An isoleucine lies midway along a strand of the target, a PepSY domain-containing protein from Bradyrhizobium, with a glycine on one side and an aspartate on the other. This strand and the nearby helices form the site for a helical minibinder of 84 residues.

Target sequence: MRVTAVAMLISTAASAATVAREDDRERRDAVRRAVEAGDVLPLSQILPRLRGRVAGDVTGIDVERQRGRWRYEFRVIGRDGRVREVYVDARSGEIERIEEK

Starting binder: MSEEEKQEILAKYIAYAIQQIIELYGDDPEELLKAMIAIYEVYSANTNLEKLRKELEKPYKDDPKLKEIIEKFFEIVEKRRKKQ

Computed backbone of the complex, before any changes:
């Protein structure tokens, strides 16, 4: 797996809280720039597109950049207790894959 | 696991998901609020709102800007749940 410039820097490695806070700001800036550039749709536009496609409650949201492309990752827990990972192309808003865990 | 325990766990996970949205959009109050509402409307309708409020408010009790946004979020979603 490739290290993205932003998402991997924000990983939960045992770094100091100050470093984690600055990495969070840099990640926010990178996502904002990507939205301004048209490379990432904002979450408010992505989330309604999932309605009816994946049932449950979102319990995790991540965004990563892989090979120059941005991807949203959603963790969804259904009422049956099953966990699904939903991968969405952040530029188009299209669901790329739904993986049952 | 009891239904009460499931709701406590769910509230913690959904609060964590909303915190991730705050990390992404914290400098844009309008988009932040829209994203929080969108996640509630699409995914969180069955969540105990009292438990969710408790979990979501914890990390931001000393941040008046985020407290205001969070309060507005709950005002909206609580009103919407009542209209059902």
């Amino acid at each position: 797996m490739r290290v993205t410039a932003v998402a991997m820097l924000i990983s939960t490695a045992a770094s100091a809280a100050t470093v984690a806070r600055e990495d969070d700001r840099e990640r926010r800036d990178a996502v904002r720039r990507a939205v301004e550039a048209g490379d990432v749709l904002p979450l408010s536009q992505i989330l309604p597109r999932l309605r009816g496609r994946v049932a449950g409650d979102v319990t995790g949201i991540d965004v990563e950049r892989q090979r120059g492309r941005w991807r949203y990752e959603f963790r969804v827990i259904g009422r049956d207790g099953r966990v699904r990972e939903v991968y969405v192309d952040a530029r188009s808003g299209e669901i790329e894959r739904i993986e049952e865990k | 696991m009891s239904e009460e325990e499931k709701q406590e766990i769910l509230a913690k996970y959904i609060a964590y998901a909303i915190q991730q949205i705050i990390e992404l959009y914290g400098d844009d109050p309008e988009e932040l609020l829209k994203a929080m509402i969108a996640i509630y409307e699409v995914y969180s309708a069955n969540t105990n709102l009292e438990k969710l409020r408790k979990e979501l408010e914890k990390p931001y009790k000393d941040d008046p800007k985020l407290k205001e946004i969070i309060e507005k979020f709950f005002e909206i979603v609580e009103k919407r749940r009542k209209k059902q």

All structures and changes in binding here are computed, not measured. Each variant is built on the baseline, the best design so far, and compared with it.

If the binder takes valine in place of Ala17, phenylalanine in place of Ile21, isoleucine in place of Glu23 and proline in place of Leu24, predicted binding drops sharply. No reliable pose emerges. Ala17 and Ile21 originally pack against the target's Ile61, so larger side chains may crowd it, while proline could disrupt the first helix. The causes cannot be separated.

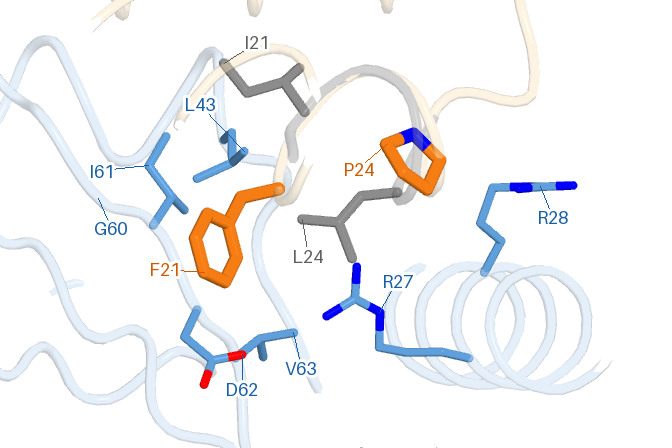
Proline at binder position 24 and phenylalanine at 21, overlaid on the earlier pose near target Leu43, Ile61 and Val63, with old side chains gray, new ones orange and target residues blue. These views use one predicted model apiece and draw its polar contacts as dashes; a bond that most other predictions lack is treated as absent in the text.

With phenylalanine in place of Glu31 and asparagine in place of Tyr43, the binder is expected to bind less well. Its placement is uncertain. Phenylalanine cannot reproduce glutamate's hydrogen bonds to the target's Ser44, and asparagine offers less surface than the ring that covers the target's Leu50 and Val58.

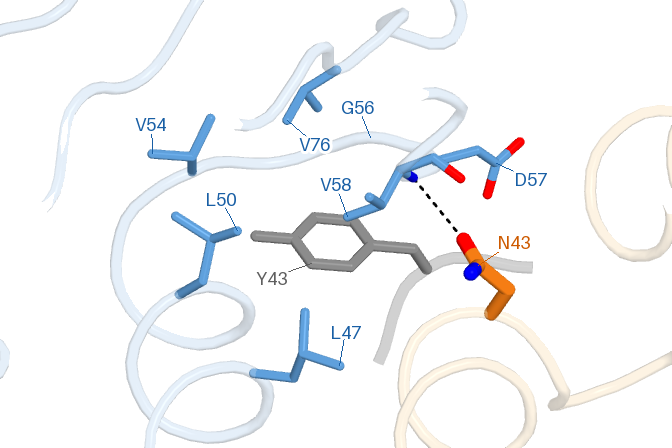
Asparagine at binder position 43, with target Leu50, Asp57 and Val58.

Leucine in place of Tyr16, asparagine in place of Ala17, glutamine in place of Glu23 and arginine in place of Ala35 are predicted to reduce affinity greatly. The model settles on no pose. Both alanines face the target, Ala35 near its Leu43 and Leu47, and larger polar replacements may fit poorly.

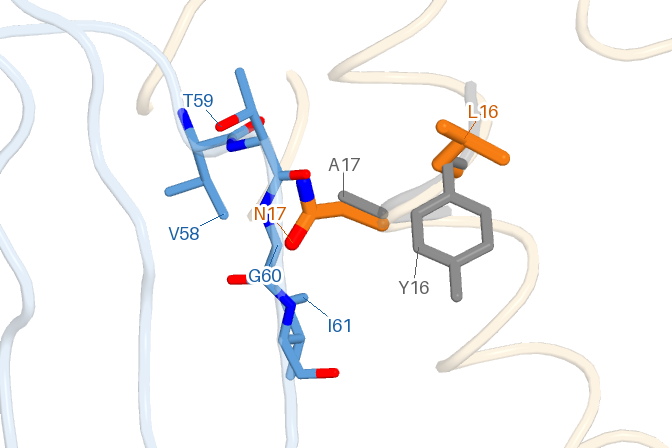
Asparagine at binder position 17 and leucine at 16, overlaid on the earlier pose near target Thr59 and Ile61.

Should the binder carry methionine in place of Ile22 and threonine in place of Tyr25, its predicted affinity rises. Methionine makes no lasting contact, and threonine gives up tyrosine's hydrogen bonds to the target's Leu43 backbone and Tyr72. However, binder Leu24 now packs against that leucine and binder Glu31 bonds to its backbone, suggesting that removing the ring lets neighbours settle in. This becomes the baseline.

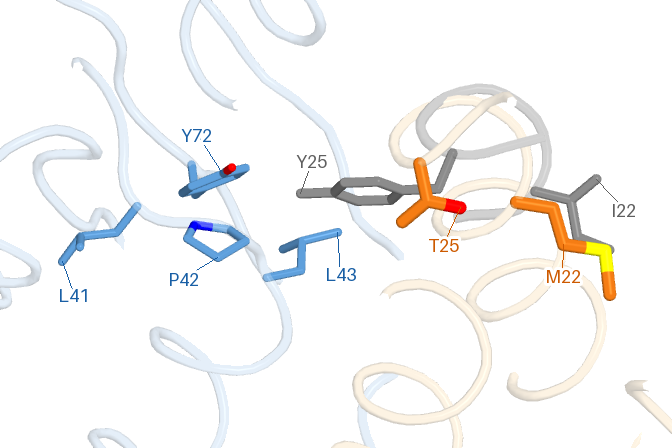
Threonine at binder position 25 and methionine at 22, with target Pro42, Leu43 and Tyr72.

If serine goes in place of Gln20 and proline in place of Ser44, computed binding falls steeply. Gln20 packs on the target's Ile61 and bonds to its backbone, whereas binder Ser44 has no steady contact. Without a trustworthy new pose, the loss remains unexplained.

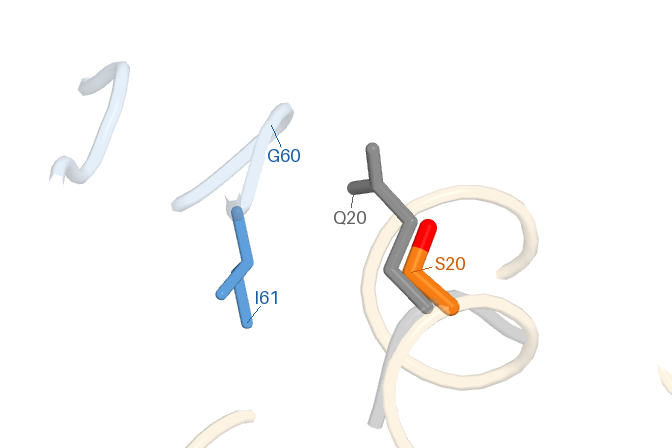
Serine at binder position 20, overlaid on the earlier pose near target Gly60 and Ile61.

With leucine in place of Val42, the binder is expected to bind far better. Valine only grazes the target, but leucine packs against its Leu47, Leu50 and Arg51. The extra reach probably fills a hydrophobic gap, helped by the nonpolar stem of the arginine. This swap joins the baseline.

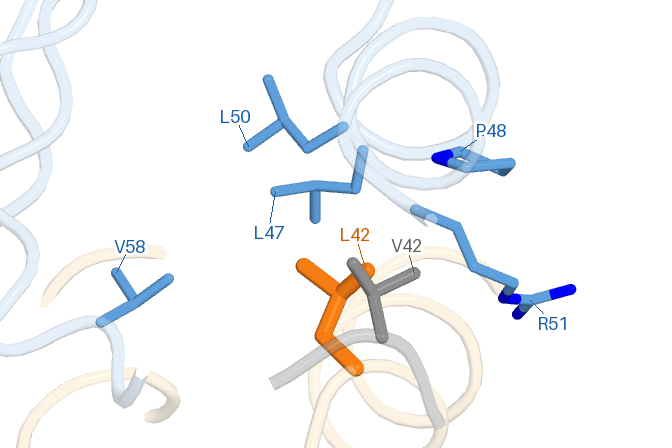
Leucine at binder position 42, with target Leu47, Leu50 and Arg51.

Arginine in place of Tyr13, serine in place of Ala38, glutamine in place of Ile39 and glutamate in place of Leu42 are predicted to weaken affinity greatly. The pose shifts, and positions 38, 39 and 42 all lose their packing on the target's Leu47. Polar groups seem ill suited to this greasy patch.

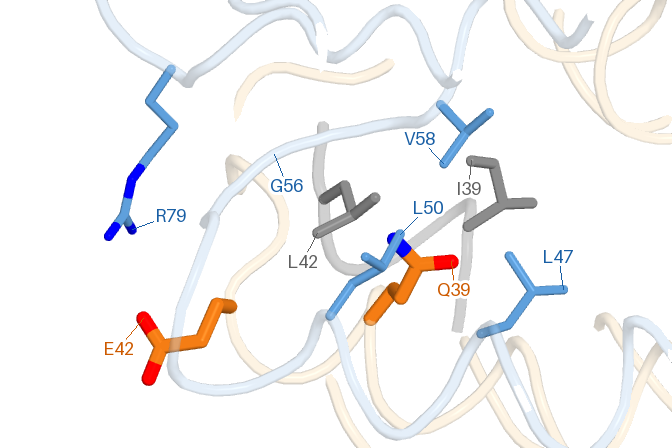
Glutamine at binder position 39 and glutamate at 42, with the old binder overlaid on the new pose near target Leu47, Val58 and Arg79.

Should the binder carry methionine in place of Ile14, predicted affinity holds about steady. Neither side chain keeps a contact with the target, and the baseline stands.

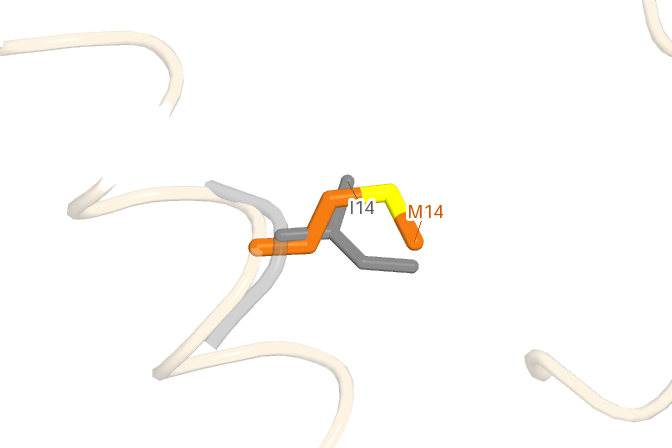
Methionine at binder position 14, with no target residue close enough to draw.

If the binder takes tyrosine in place of Glu23, aspartate in place of Glu41, arginine in place of Leu42 and phenylalanine in place of Tyr43, modelled binding drops sharply. There is no dependable pose. One suspect is arginine, which puts a positive charge where leucine packs against the target's Leu47 and Arg51.

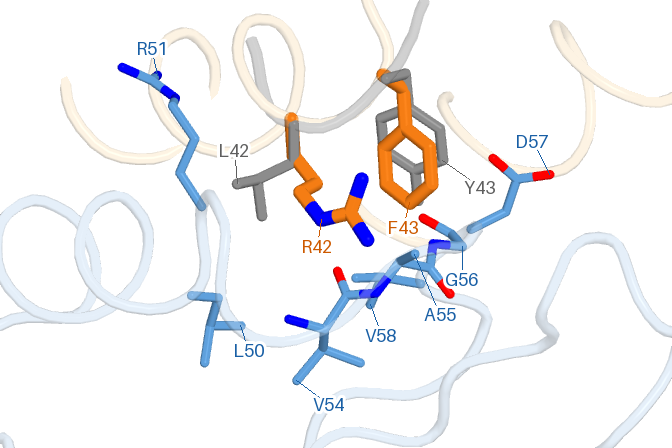
Arginine at binder position 42 and phenylalanine at 43, overlaid on the earlier pose near target Leu50, Arg51 and Val58.

With arginine in place of Tyr13, lysine in place of Gln19, serine in place of Gln20 and aspartate in place of Glu41, expected binding is about the same. Arginine gains a salt bridge to the target's Asp57, while aspartate loses one to its Arg51. Serine keeps the bond to the target's Ile61 backbone, so it is tolerable in this setting. The baseline stays.

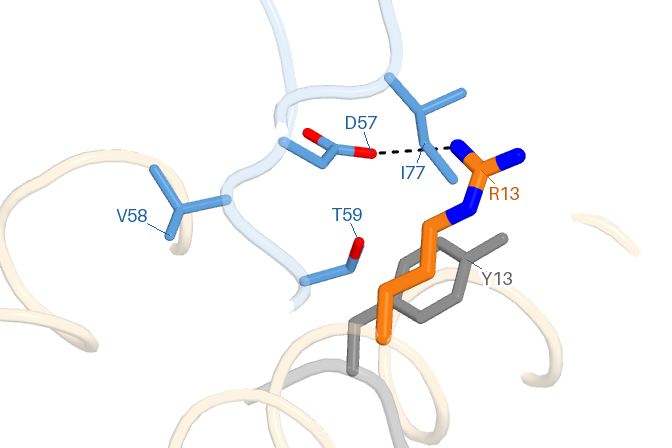
Arginine at binder position 13, with target Asp57, Thr59 and Ile77.

Isoleucine in place of Leu24 and tyrosine in place of Thr25 are predicted to reduce affinity greatly. Isoleucine lies against the target's Val31 and Ile61 to Val63, and tyrosine regains its old hydrogen bonds. Yet binder Gln20, Ala35 and Ala38 lose packing on the target's Ile61, Ser44 and Pro48, respectively.

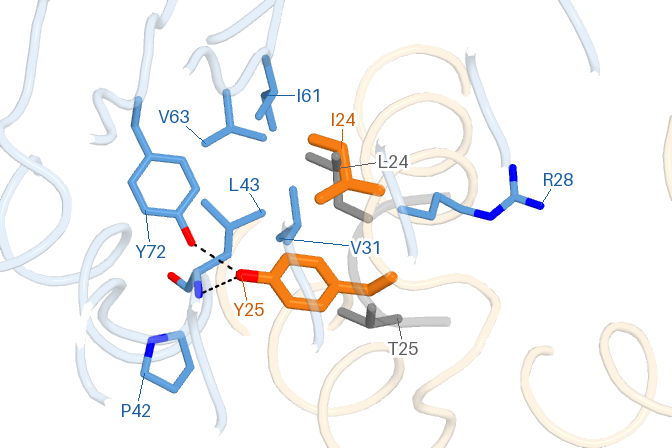
Isoleucine at binder position 24 and tyrosine at 25, with target Val31, Leu43, Val63 and Tyr72.

Should the binder carry only tyrosine in place of Thr25, predicted affinity again falls steeply. The ring bonds to the target's Leu43 backbone and Tyr72, but binder Gln20, Leu24 and Ala35 lose packing. Its bulk appears to cost the surrounding interface more than its own bonds repay.

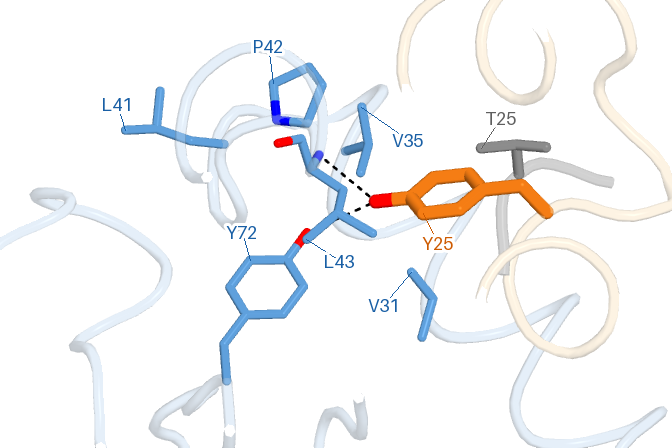
Tyrosine at binder position 25, with target Pro42, Leu43 and Tyr72.

If arginine goes in place of Tyr13 alone, computed binding stays roughly flat. It retains packing on the target's Asp57 and Thr59 and adds a salt bridge to the aspartate, perhaps too exposed to water to matter much. The swap is not kept.

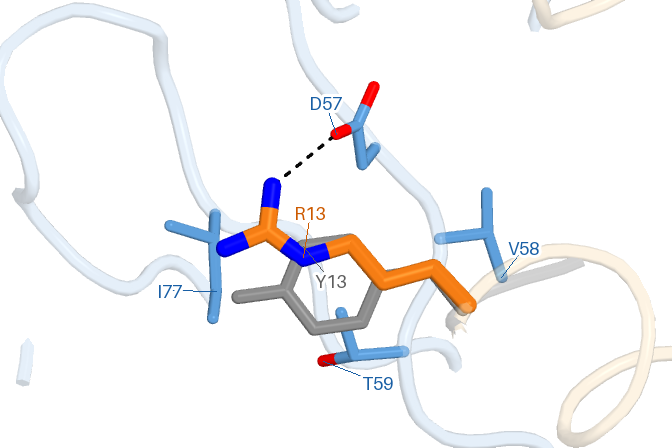
Arginine at binder position 13, with target Asp57 and Thr59.

With arginine in place of Tyr13, asparagine in place of Gln20, lysine in place of Glu23 and proline in place of Ser44, the binder is expected to bind better. Arginine bridges to the target's Asp57 and reaches its Ile77. Asparagine packs on the target's Ile61 without the former hydrogen bond, lysine brushes its Arg28, and proline makes no steady contact. Binder Ala17 and Leu24 gain packing along the target's strand. Arginine alone makes little difference, and no single swap can take the credit. All four enter the baseline.

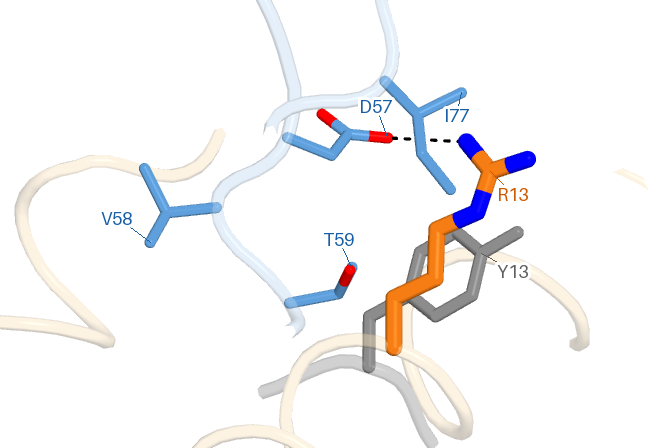
Arginine at binder position 13, with target Asp57, Val58, Thr59 and Ile77.

Isoleucine in place of Leu24 and aspartate in place of Glu50 are predicted to preserve affinity. Isoleucine keeps leucine's contacts and adds the target's Val31 and Leu43, while binder position 50 stays off the interface. Either hydrophobic shape seems to suit position 24, and the baseline is unchanged.

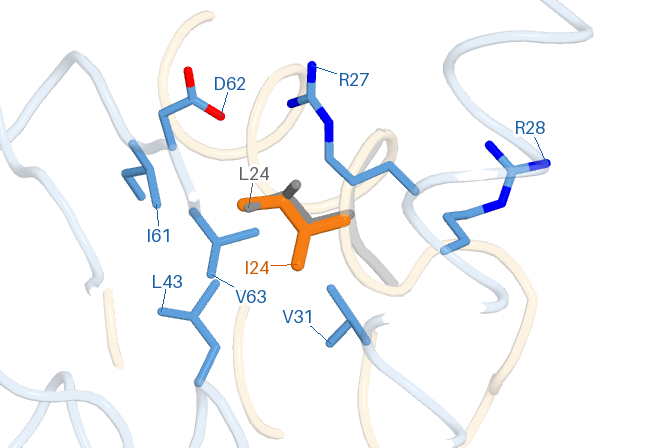
Isoleucine at binder position 24, with target Val31, Leu43, Ile61 and Val63.

Should the binder carry glutamate in place of Ala38, predicted affinity falls a long way. Glutamate still packs on the target's Leu47 and Pro48, but binder Arg13 and Ala17 lose contact with its Thr59. A larger, charged group against this nonpolar surface may unseat the binder.

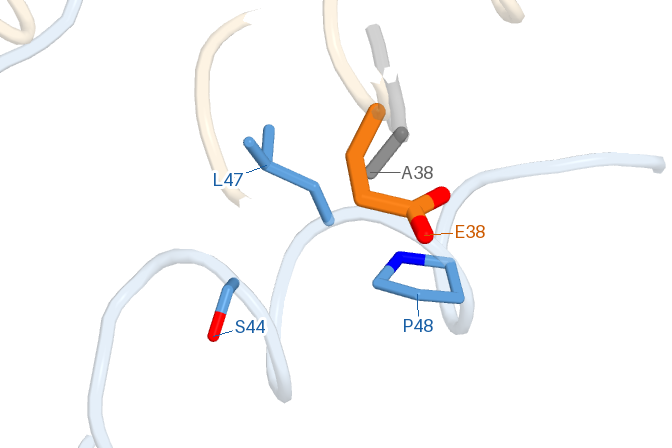
Glutamate at binder position 38, with target Ser44, Leu47 and Pro48.

If aspartate goes in place of Glu41, modelled binding stays about level. The salt bridge to the target's Arg51 gives way to a backbone hydrogen bond, suggesting that the bridge is dispensable. The baseline keeps glutamate.

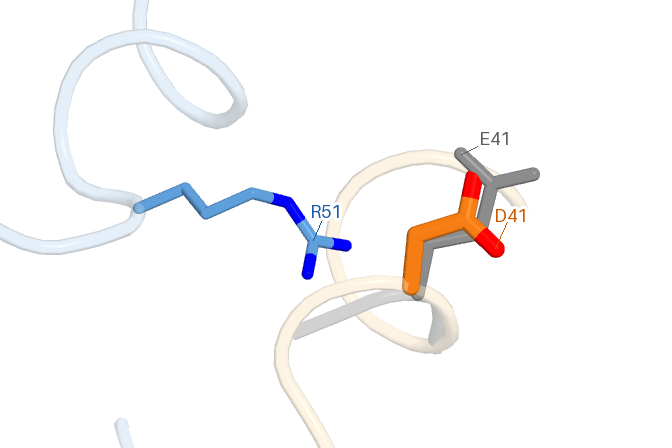
Aspartate at binder position 41, with target Arg51.

With glutamate in place of Ala45, the binder is expected to bind far worse. Alanine has no steady contact, and glutamate only skims the target's Arg51. Binder Arg13 and Ala17 again lose packing on the target's Thr59, but the local contacts do not explain why.

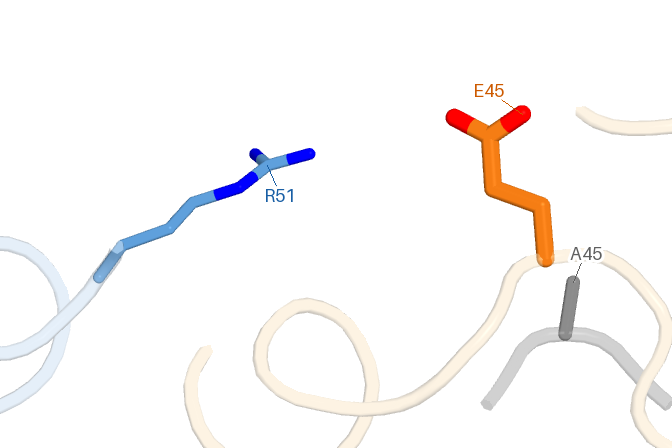
Glutamate at binder position 45, with target Arg51.

The best design carries Arg13, Asn20, Met22, Lys23, Thr25, Leu42 and Pro44. It is predicted to bind far better than the starting binder, with a confidently modelled interface.

Final binder: MSEEEKQEILAKRIAYAIQNIMKLTGDDPEELLKAMIAIYELYPANTNLEKLRKELEKPYKDDPKLKEIIEKFFEIVEKRRKKQ

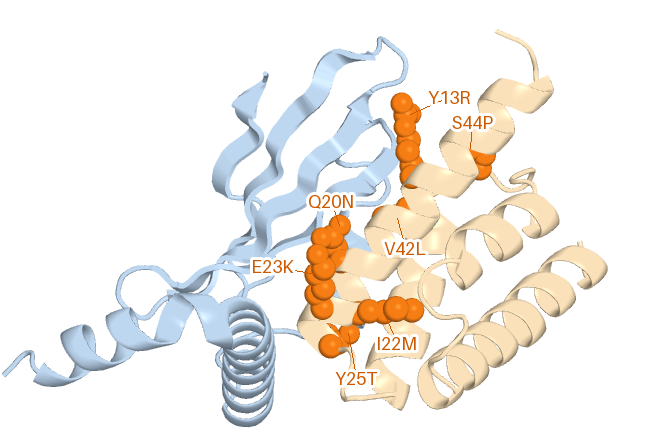
The final complex, with the target pale blue, the binder pale orange and side chains that differ from the start as orange spheres.

The predictions favor a binder that covers two hydrophobic regions. At the target's Leu47, they favor small Ala38 beside nonpolar Ile39 and, most clearly, the reach of Leu42. Around the target's Leu43 and Ile61, the best design uses Ile21 and leucine at 24, where isoleucine also serves, and small threonine at 25 is strongly preferred to tyrosine. Binder Glu31 bonds to the target's Ser44, while Ala17 and Tyr43 lie along its strand, though none of these three is tested alone.

Salt bridges from binder positions 13 and 41 appear optional. The swaps to avoid are tyrosine at 25, glutamate at 38 or 45 and, probably, polar or charged side chains at 39 and 42. Across the site, the predictions favor side chains that fit without disturbing their neighbours' packing.